The target is an SCP-2 sterol transfer family protein from an unclassified Pelotomaculum.

Target sequence, possibly a single domain: MHPVNCDTASRLVGRERDLSGFDLFRFQKPGKKQVLATHLEITESLTVFKDNYNNNLRLKVMNRDWDRVVVIKATDIESLHTLTLWDGEVSLKEGASENPDLTVISDSETLADIFYGDIAPTEPYNNGTLRIMGSEDDIIRLDFISLMIWGE

Starting minibinder sequence: MKEEKKEKREELREKRRKFYEALEEIVKDFMKEILEEIEKSLGDPSEVAFALAALLREIFKEARKPDPEDEEIQKAILDFYIAVKKALLKLAKQ

A model of the two together, with the target as the first chain:
């Protein structure tokens, strides 16, 4: 008899940083702006996300007909990026597009951490730190995409 | 000859569609009880929905069906995830 639950749960959260170790500066006491990410760090995190998406055949096939414009807004540093999903691929550009289908809104550190895969978006979304404007189905699909890239 | 092959292809698509519909009905028949028990155990609707979608993908692999990476199968897996997560979120509001 081999119980599976412990290993499965660990894999589902396996990209979590070790809080006891070497990057404690980013995870010190919550509730304040102790750490900011720069516009460049958000660009880098979105590039990592884009590349992982574009290298994932399943994601490209699943979403080939899901054409969407997603604006990423970091409120604390007033940073704007746009991800465009079109014909199964993601592209990234600086600045906001007008009339996006979805707008992802949070502080810069949370956005960088999410798109690097360092934290799951679930808790920030549930506690209001992360807001996503868009249809419920589109928001849930973004959640699925994140899990396909970072989770298992 | 060509018409006979076309009719066989349409028959296969219909069987595939009916299989997906039957699977969806099975999930609906057990949805409430399964979702409540999983919610007690895991507590995270996204993780539950993702685990069930992964199980469905494994079922297609074991059933020796057409390629589990088939576009229709992958879209069905995504639709399943969305439906399960919406159901779990409704249960959490009770």

All structures here were computed rather than measured, so every effect on binding is a prediction.

## Design 1: D29N

Asp29, in the binder's first helix, had no steady contact with the target. With D29N, the design ranked about level with the start, which remained the best design so far. The variant could not be placed reliably on the target, so its contacts offered no explanation.

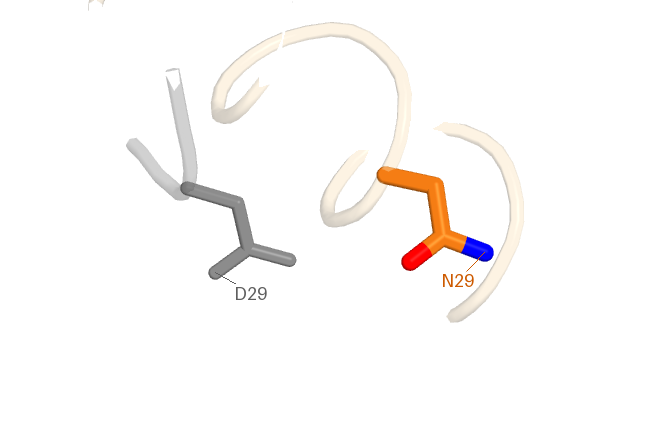
D29N overlaid on the earlier pose, with the old side chain gray and the new one orange; target residues, blue in close-ups, are too distant to appear. Each close-up shows one of several predicted models, with close polar atoms joined by dashes; some don't hold up in repeat predictions, and the text doesn't count them.

## Design 2: F60Y

F60Y added a hydroxyl to the binder's Phe60, a helix 2 residue with no consistent target partner. Predicted binding was far stronger, and this became the best design so far.

Tyr60 hydrogen-bonded to the backbone of target Leu147 and lay against Leu147, Met148 and Glu152. The binder shifted: its Ala63 and Ile82 gained contacts, while its Ser46 and Phe50 lost some. Tyrosine probably suited this spot because its ring could cover nonpolar side chains while its hydroxyl reached the backbone.

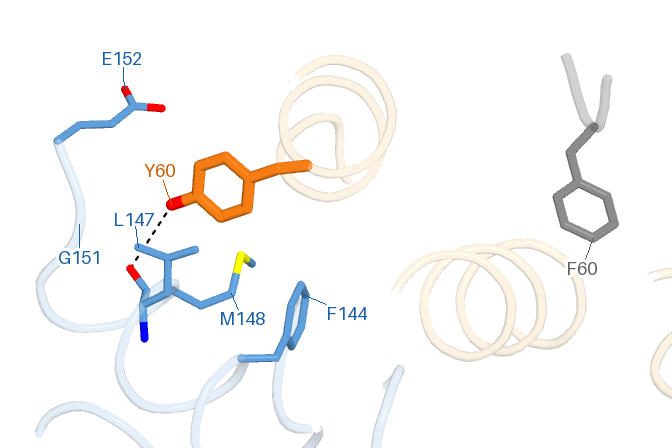
F60Y in the new pose, with target Phe144, Leu147, Met148, Gly151 and Glu152.

## Design 3: L23I and E71K

L23I changed a helix 1 residue that made no lasting target contact. E71K reversed the charge of a helix 3 glutamate that touched target Val61 and formed a salt bridge with target Arg64. By the model, the result was far less likely to bind, and both mutations were dropped.

No dependable pose emerged. A lysine facing an arginine was the likelier cause, though this design could not separate the mutations.

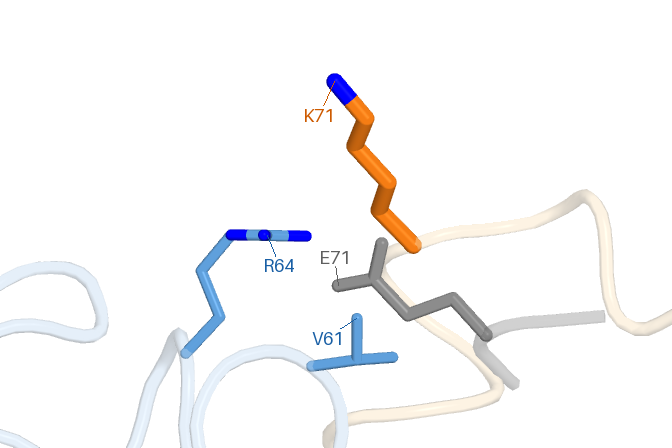
E71K overlaid on the earlier pose, beside target Val61 and Arg64.

## Design 4: P66A and F80A

P66A replaced a binder loop proline that grazed target Arg58, and F80A removed a helix 3 ring with no steady target contact. Predicted binding was essentially unchanged, and neither was kept.

The backbone of Ala66 hydrogen-bonded to target Arg58, while Ala80 stayed uninvolved. In the shifted pose, the binder's loop gained packing against target Leu57 and Arg58, but its Tyr60 lost the hydrogen bond. Gains and losses may have cancelled.

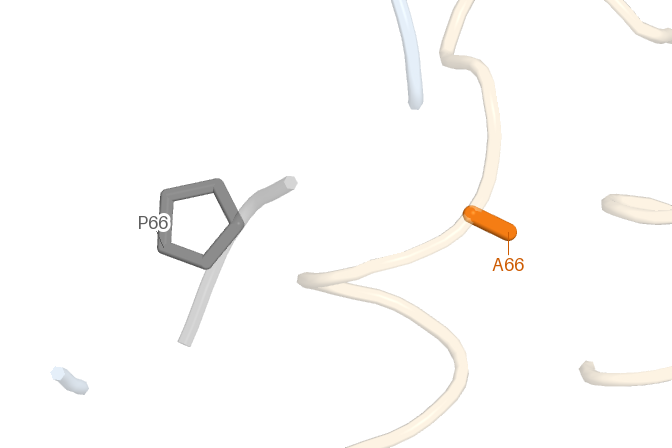
P66A in the new pose, with no target residue near enough to draw.

## Design 5: R64L

The binder's own Arg64, in helix 2, rested against target Met148. R64L was predicted to diminish binding sharply and was discarded.

Leu64 still touched Met148 and, as the pose moved, added packing and a backbone hydrogen bond to target Arg58. These contacts did not explain the loss. The position may prefer a side chain with a polar tip.

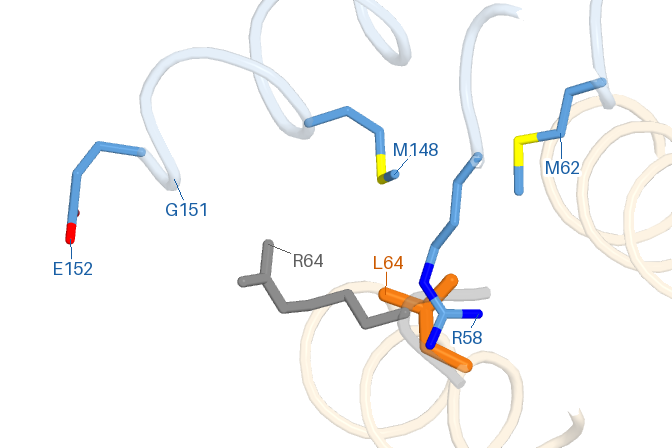
R64L among target Arg58, Met62, Met148, Gly151 and Glu152.

## Design 6: Y60R and K86E

Y60R replaced the tyrosine lying against target Leu147, Met148 and Glu152. K86E changed a helix 3 lysine that touched target Glu136 and Ile140 and paired with Asp137. The design ranked far below the best design so far and was set aside.

Its placement was too uncertain to give contacts. Either mutation could have been responsible, since one removed an aromatic ring and the other put a negative charge where the target is acidic.

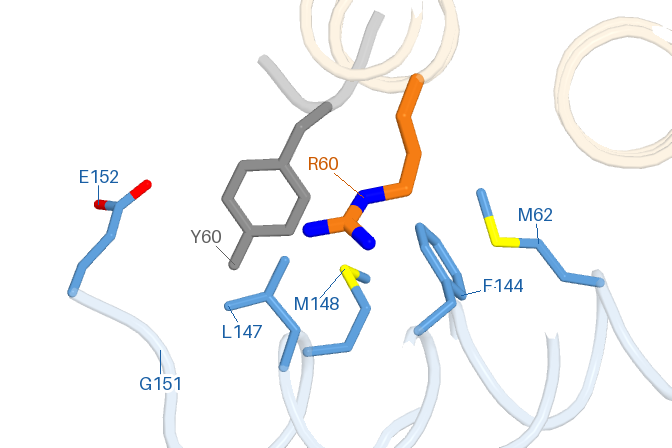
Y60R overlaid on the earlier pose, with target residues including Phe144, Leu147, Met148 and Glu152.

## Design 7: Q74L and K85A

Both mutations fell in helix 3: Q74L at a glutamine touching target Val61 and Met62, and K85A at a lysine touching target Ile140. Together they were predicted to boost binding, and they joined F60Y in the best design so far.

Leu74 retained the glutamine's partners and added target Arg58, while Ala85 still reached Ile140. The pose shifted, bringing binder Pro66 and Pro68 onto target Arg58 and binder Leu89 onto target Glu136. Leucine plausibly matched the nonpolar valine and methionine better than an amide did, but neither mutation was tested alone.

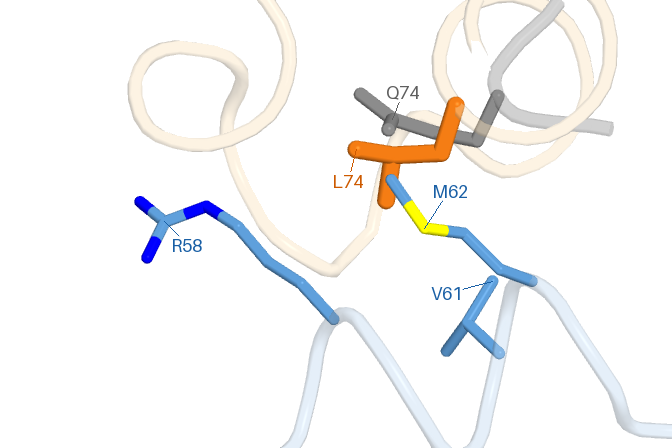
Q74L with target Arg58, Val61 and Met62.

## Design 8: Y60E and K86L

Binder Tyr60 now touched target Leu147, Met148 and Gly151, with hydrogen bonds to the backbone, and binder Lys86 formed a salt bridge with target Asp137. With Y60E and K86L, predicted binding was weaker, so the pair was not retained.

In a shifted pose, Glu60 touched only target Leu147. Leu86 met target Glu136 and Ile140 but could not pair with a charge. The missing ring, the missing salt bridge or both probably outweighed the new packing.

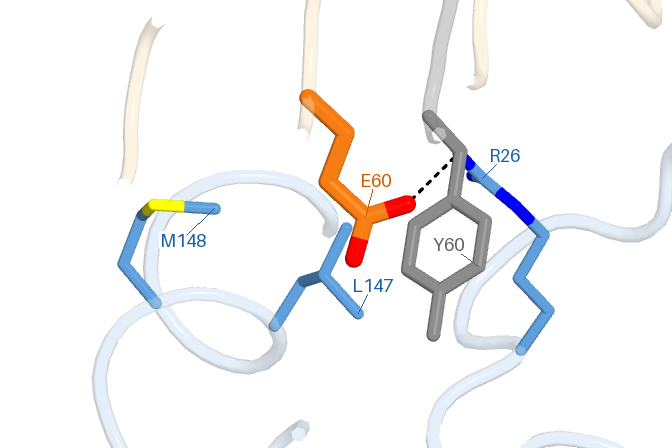
Y60E in the new pose, with target Arg26, Leu147 and Met148.

## Design 9: E71T and K86H

E71T and K86H each altered a binder residue in a salt bridge, with target Arg64 and Asp137 respectively. The model made this design much less likely to bind, and it went no further.

The pose moved, and Thr71 kept the glutamate's contact with target Val61 but not its salt bridge. His86 hydrogen-bonded to target Glu136 and Asp137 and touched Ile140. Those hydrogen bonds apparently did not make up for the lost charge pairing.

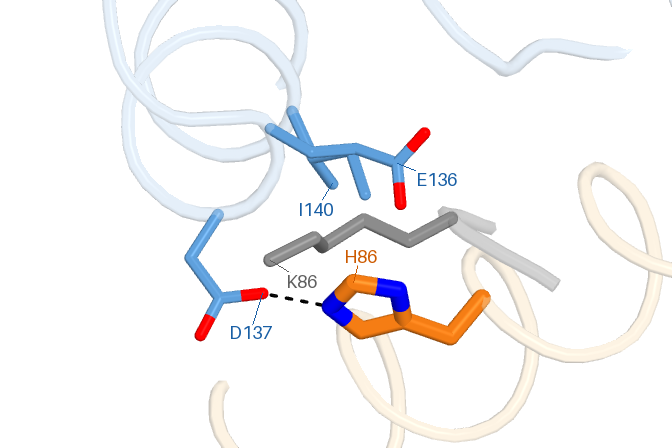
K86H in the new pose, with target Glu136, Asp137 and Ile140.

## Design 10: Y60E and K65M

Y60E again replaced the ring against target Leu147, Met148 and Gly151, this time alongside K65M, at a helix 2 lysine that only brushed target Arg58. The design ranked much lower and was rejected.

The binder took a different pose, in which its Glu60 had no stable partner and its Met65 lay against target Met62 and Met148. This suggested that tyrosine had helped set the orientation, although the new methionine could also have favored another one.

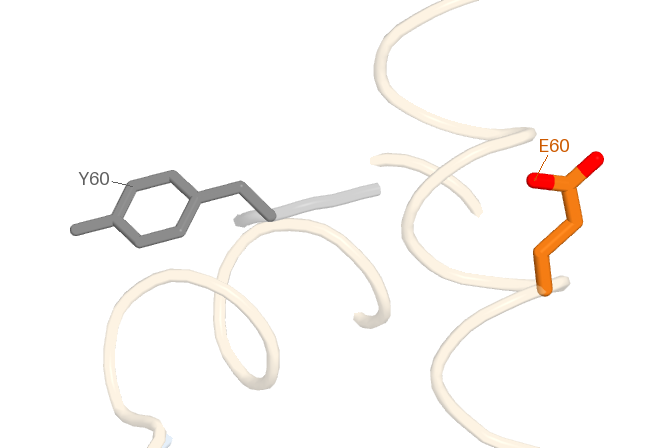
Y60E in the new pose, with no target residue within drawing distance.

## Design 11: E71K

Here E71K was made alone. Binder Glu71 touched target Val61 and paired with target Arg64, while also lying near the like-charged target Asp65. Predicted binding was far weaker, and the glutamate stayed.

The model found no reliable placement. Lysine might have been expected to benefit from Asp65, so the result suggested that the positive charge of target Arg64 mattered more. This mutation could also have been enough to account for Design 3.

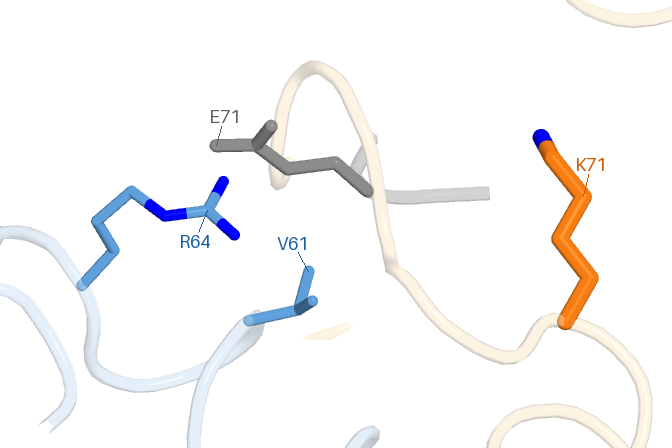
E71K superimposed on the earlier pose, with target Val61 and Arg64.

## Design 12: E71N and L74H

E71N neutralized the glutamate paired with target Arg64, and L74H replaced the leucine against target Arg58, Val61 and Met62. The combination was predicted to diminish binding greatly and was not carried forward.

The resulting pose was uncertain. Losing the negative charge and putting a polar ring on a largely nonpolar patch were both plausible causes.

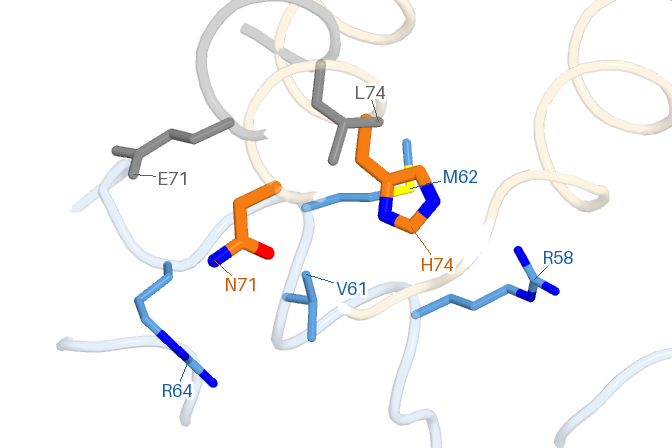
L74H and E71N with target Arg58, Val61, Met62 and Arg64.

## Design 13: K75N and K86N

In helix 3, binder Lys75 touched target Met62 and paired with Asp65, while binder Lys86 paired with target Asp137. After K75N and K86N, the design ranked far lower, and both lysines were kept.

No trustworthy pose was available. Asparagine is short and neutral, so it probably could not stand in for lysine opposite these aspartates. Each mutation's share of the loss remained unknown.

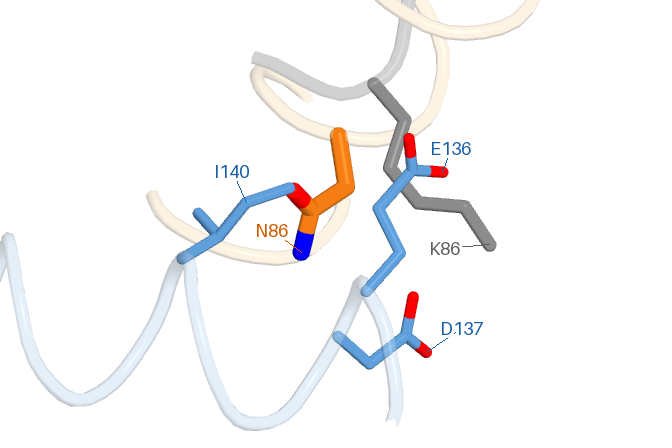
K86N overlaid on the earlier pose, with target Glu136, Asp137 and Ile140.

## Design 14: A54V

A54V enlarged a helix 2 alanine that had no regular contact with the target. By the model, the design was about as likely to bind as before, and the best design so far stood.

Val54 found no partner either. The salt bridge between binder Arg64 and target Glu152 disappeared, hinting that it contributed little.

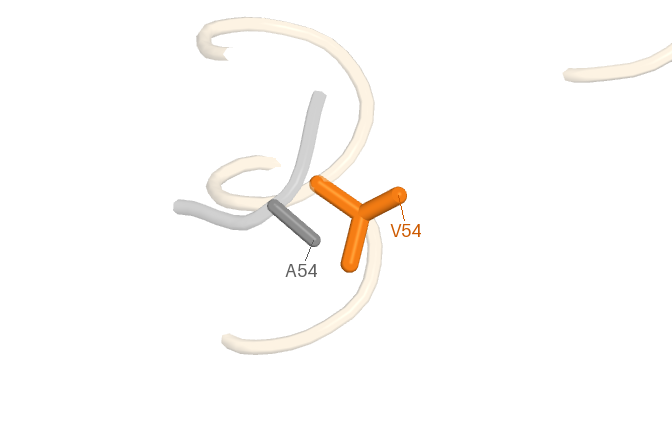
A54V, with no target residue close enough to show.

## Design 15: R64Q and A85G

R64Q changed the binder arginine that touched target Met148 and paired with Glu152. A85G removed the methyl group resting on target Ile140. Predicted binding was stronger, and both mutations entered the best design so far.

Gln64 kept only the Met148 contact, and Gly85 scarcely reached Ile140. As the pose shifted, binder Lys86 gained packing against target Glu136. The contacts did not readily explain the improvement. Glutamine preserved the polar tip that leucine had lacked, and the smaller residues may have let the binder settle differently, but neither mutation could be credited separately.

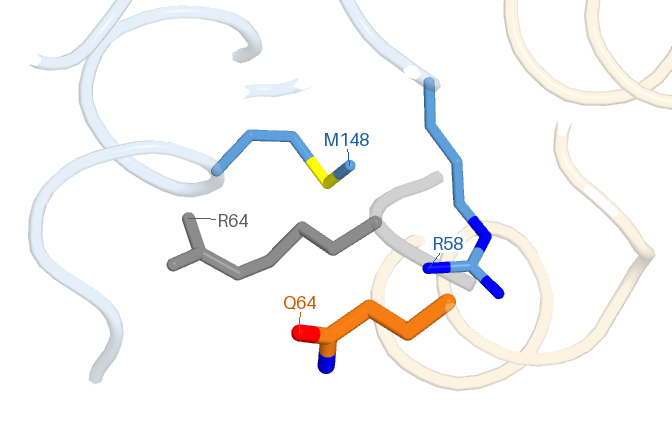
R64Q in the new pose, with target Arg58 and Met148.

## Design 16: P68K and K75F

P68K replaced a loop proline lying against target Leu57 and Arg58. K75F replaced the lysine that touched target Met62 and paired with Asp65. This design ranked lower, and neither mutation was adopted.

Lys68 made a backbone hydrogen bond to target Arg58 in place of the proline's packing, and Phe75 kept Met62 without the salt bridge. The shifted pose also took binder Leu74 off target Arg58 and Val61. These losses likely outweighed the new backbone hydrogen bonds formed around helix 2.

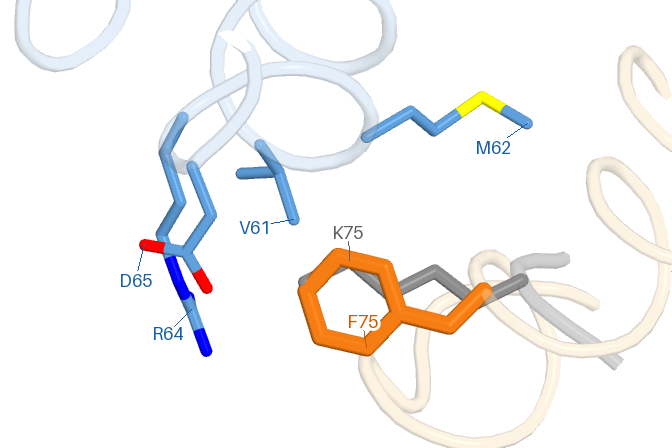
K75F with target Val61, Met62, Arg64 and Asp65.

## The final design

Design 15 was the best overall. It carried F60Y, R64Q, Q74L and K85G, the last by way of alanine. It ranked far higher than the start, and its interface was predicted with confidence.

Final sequence: MKEEKKEKREELREKRRKFYEALEEIVKDFMKEILEEIEKSLGDPSEVAFALAALLREIYKEAQKPDPEDEEILKAILDFYIAVGKALLKLAKQ

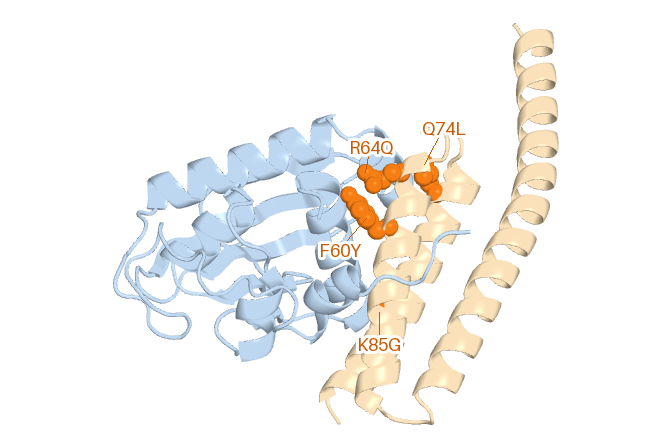
The whole final complex, with the target pale blue, the binder pale orange and the side chains that differ from the start as orange spheres.

## What this target wants from a binder

The predictions favored nonpolar packing bordered by matched charges. The clearest gain came from tyrosine at binder position 60, against target Leu147 and Met148. It far outranked phenylalanine, although its hydrogen bond did not persist in the final model. Leucine at binder position 74 suited target Val61 and Met62, on the evidence of a paired mutation. Binder Leu78, Tyr81 and Ile82 covered the surface around target Ile140, Arg141 and Phe144, but were never varied.

Around that core, the predictions favored glutamate at binder position 71, even though its salt bridge to target Arg64 was absent from the final model. They also favored lysines at 75 and 86, opposite target Asp65 and Asp137, and proline at 68, against target Leu57 and Arg58. Those three positions were changed only in pairs of mutations, so their individual importance is less certain. Binder position 64 did best with a polar side chain, and position 85 accepted small ones.

The clearest choices to avoid were lysine at binder position 71 and leucine at 64, each predicted to weaken binding greatly on its own. Every design that put a charge at 60 or removed one from 71, 75 or 86 also ranked lower, and mutations away from the interface brought no predicted gain.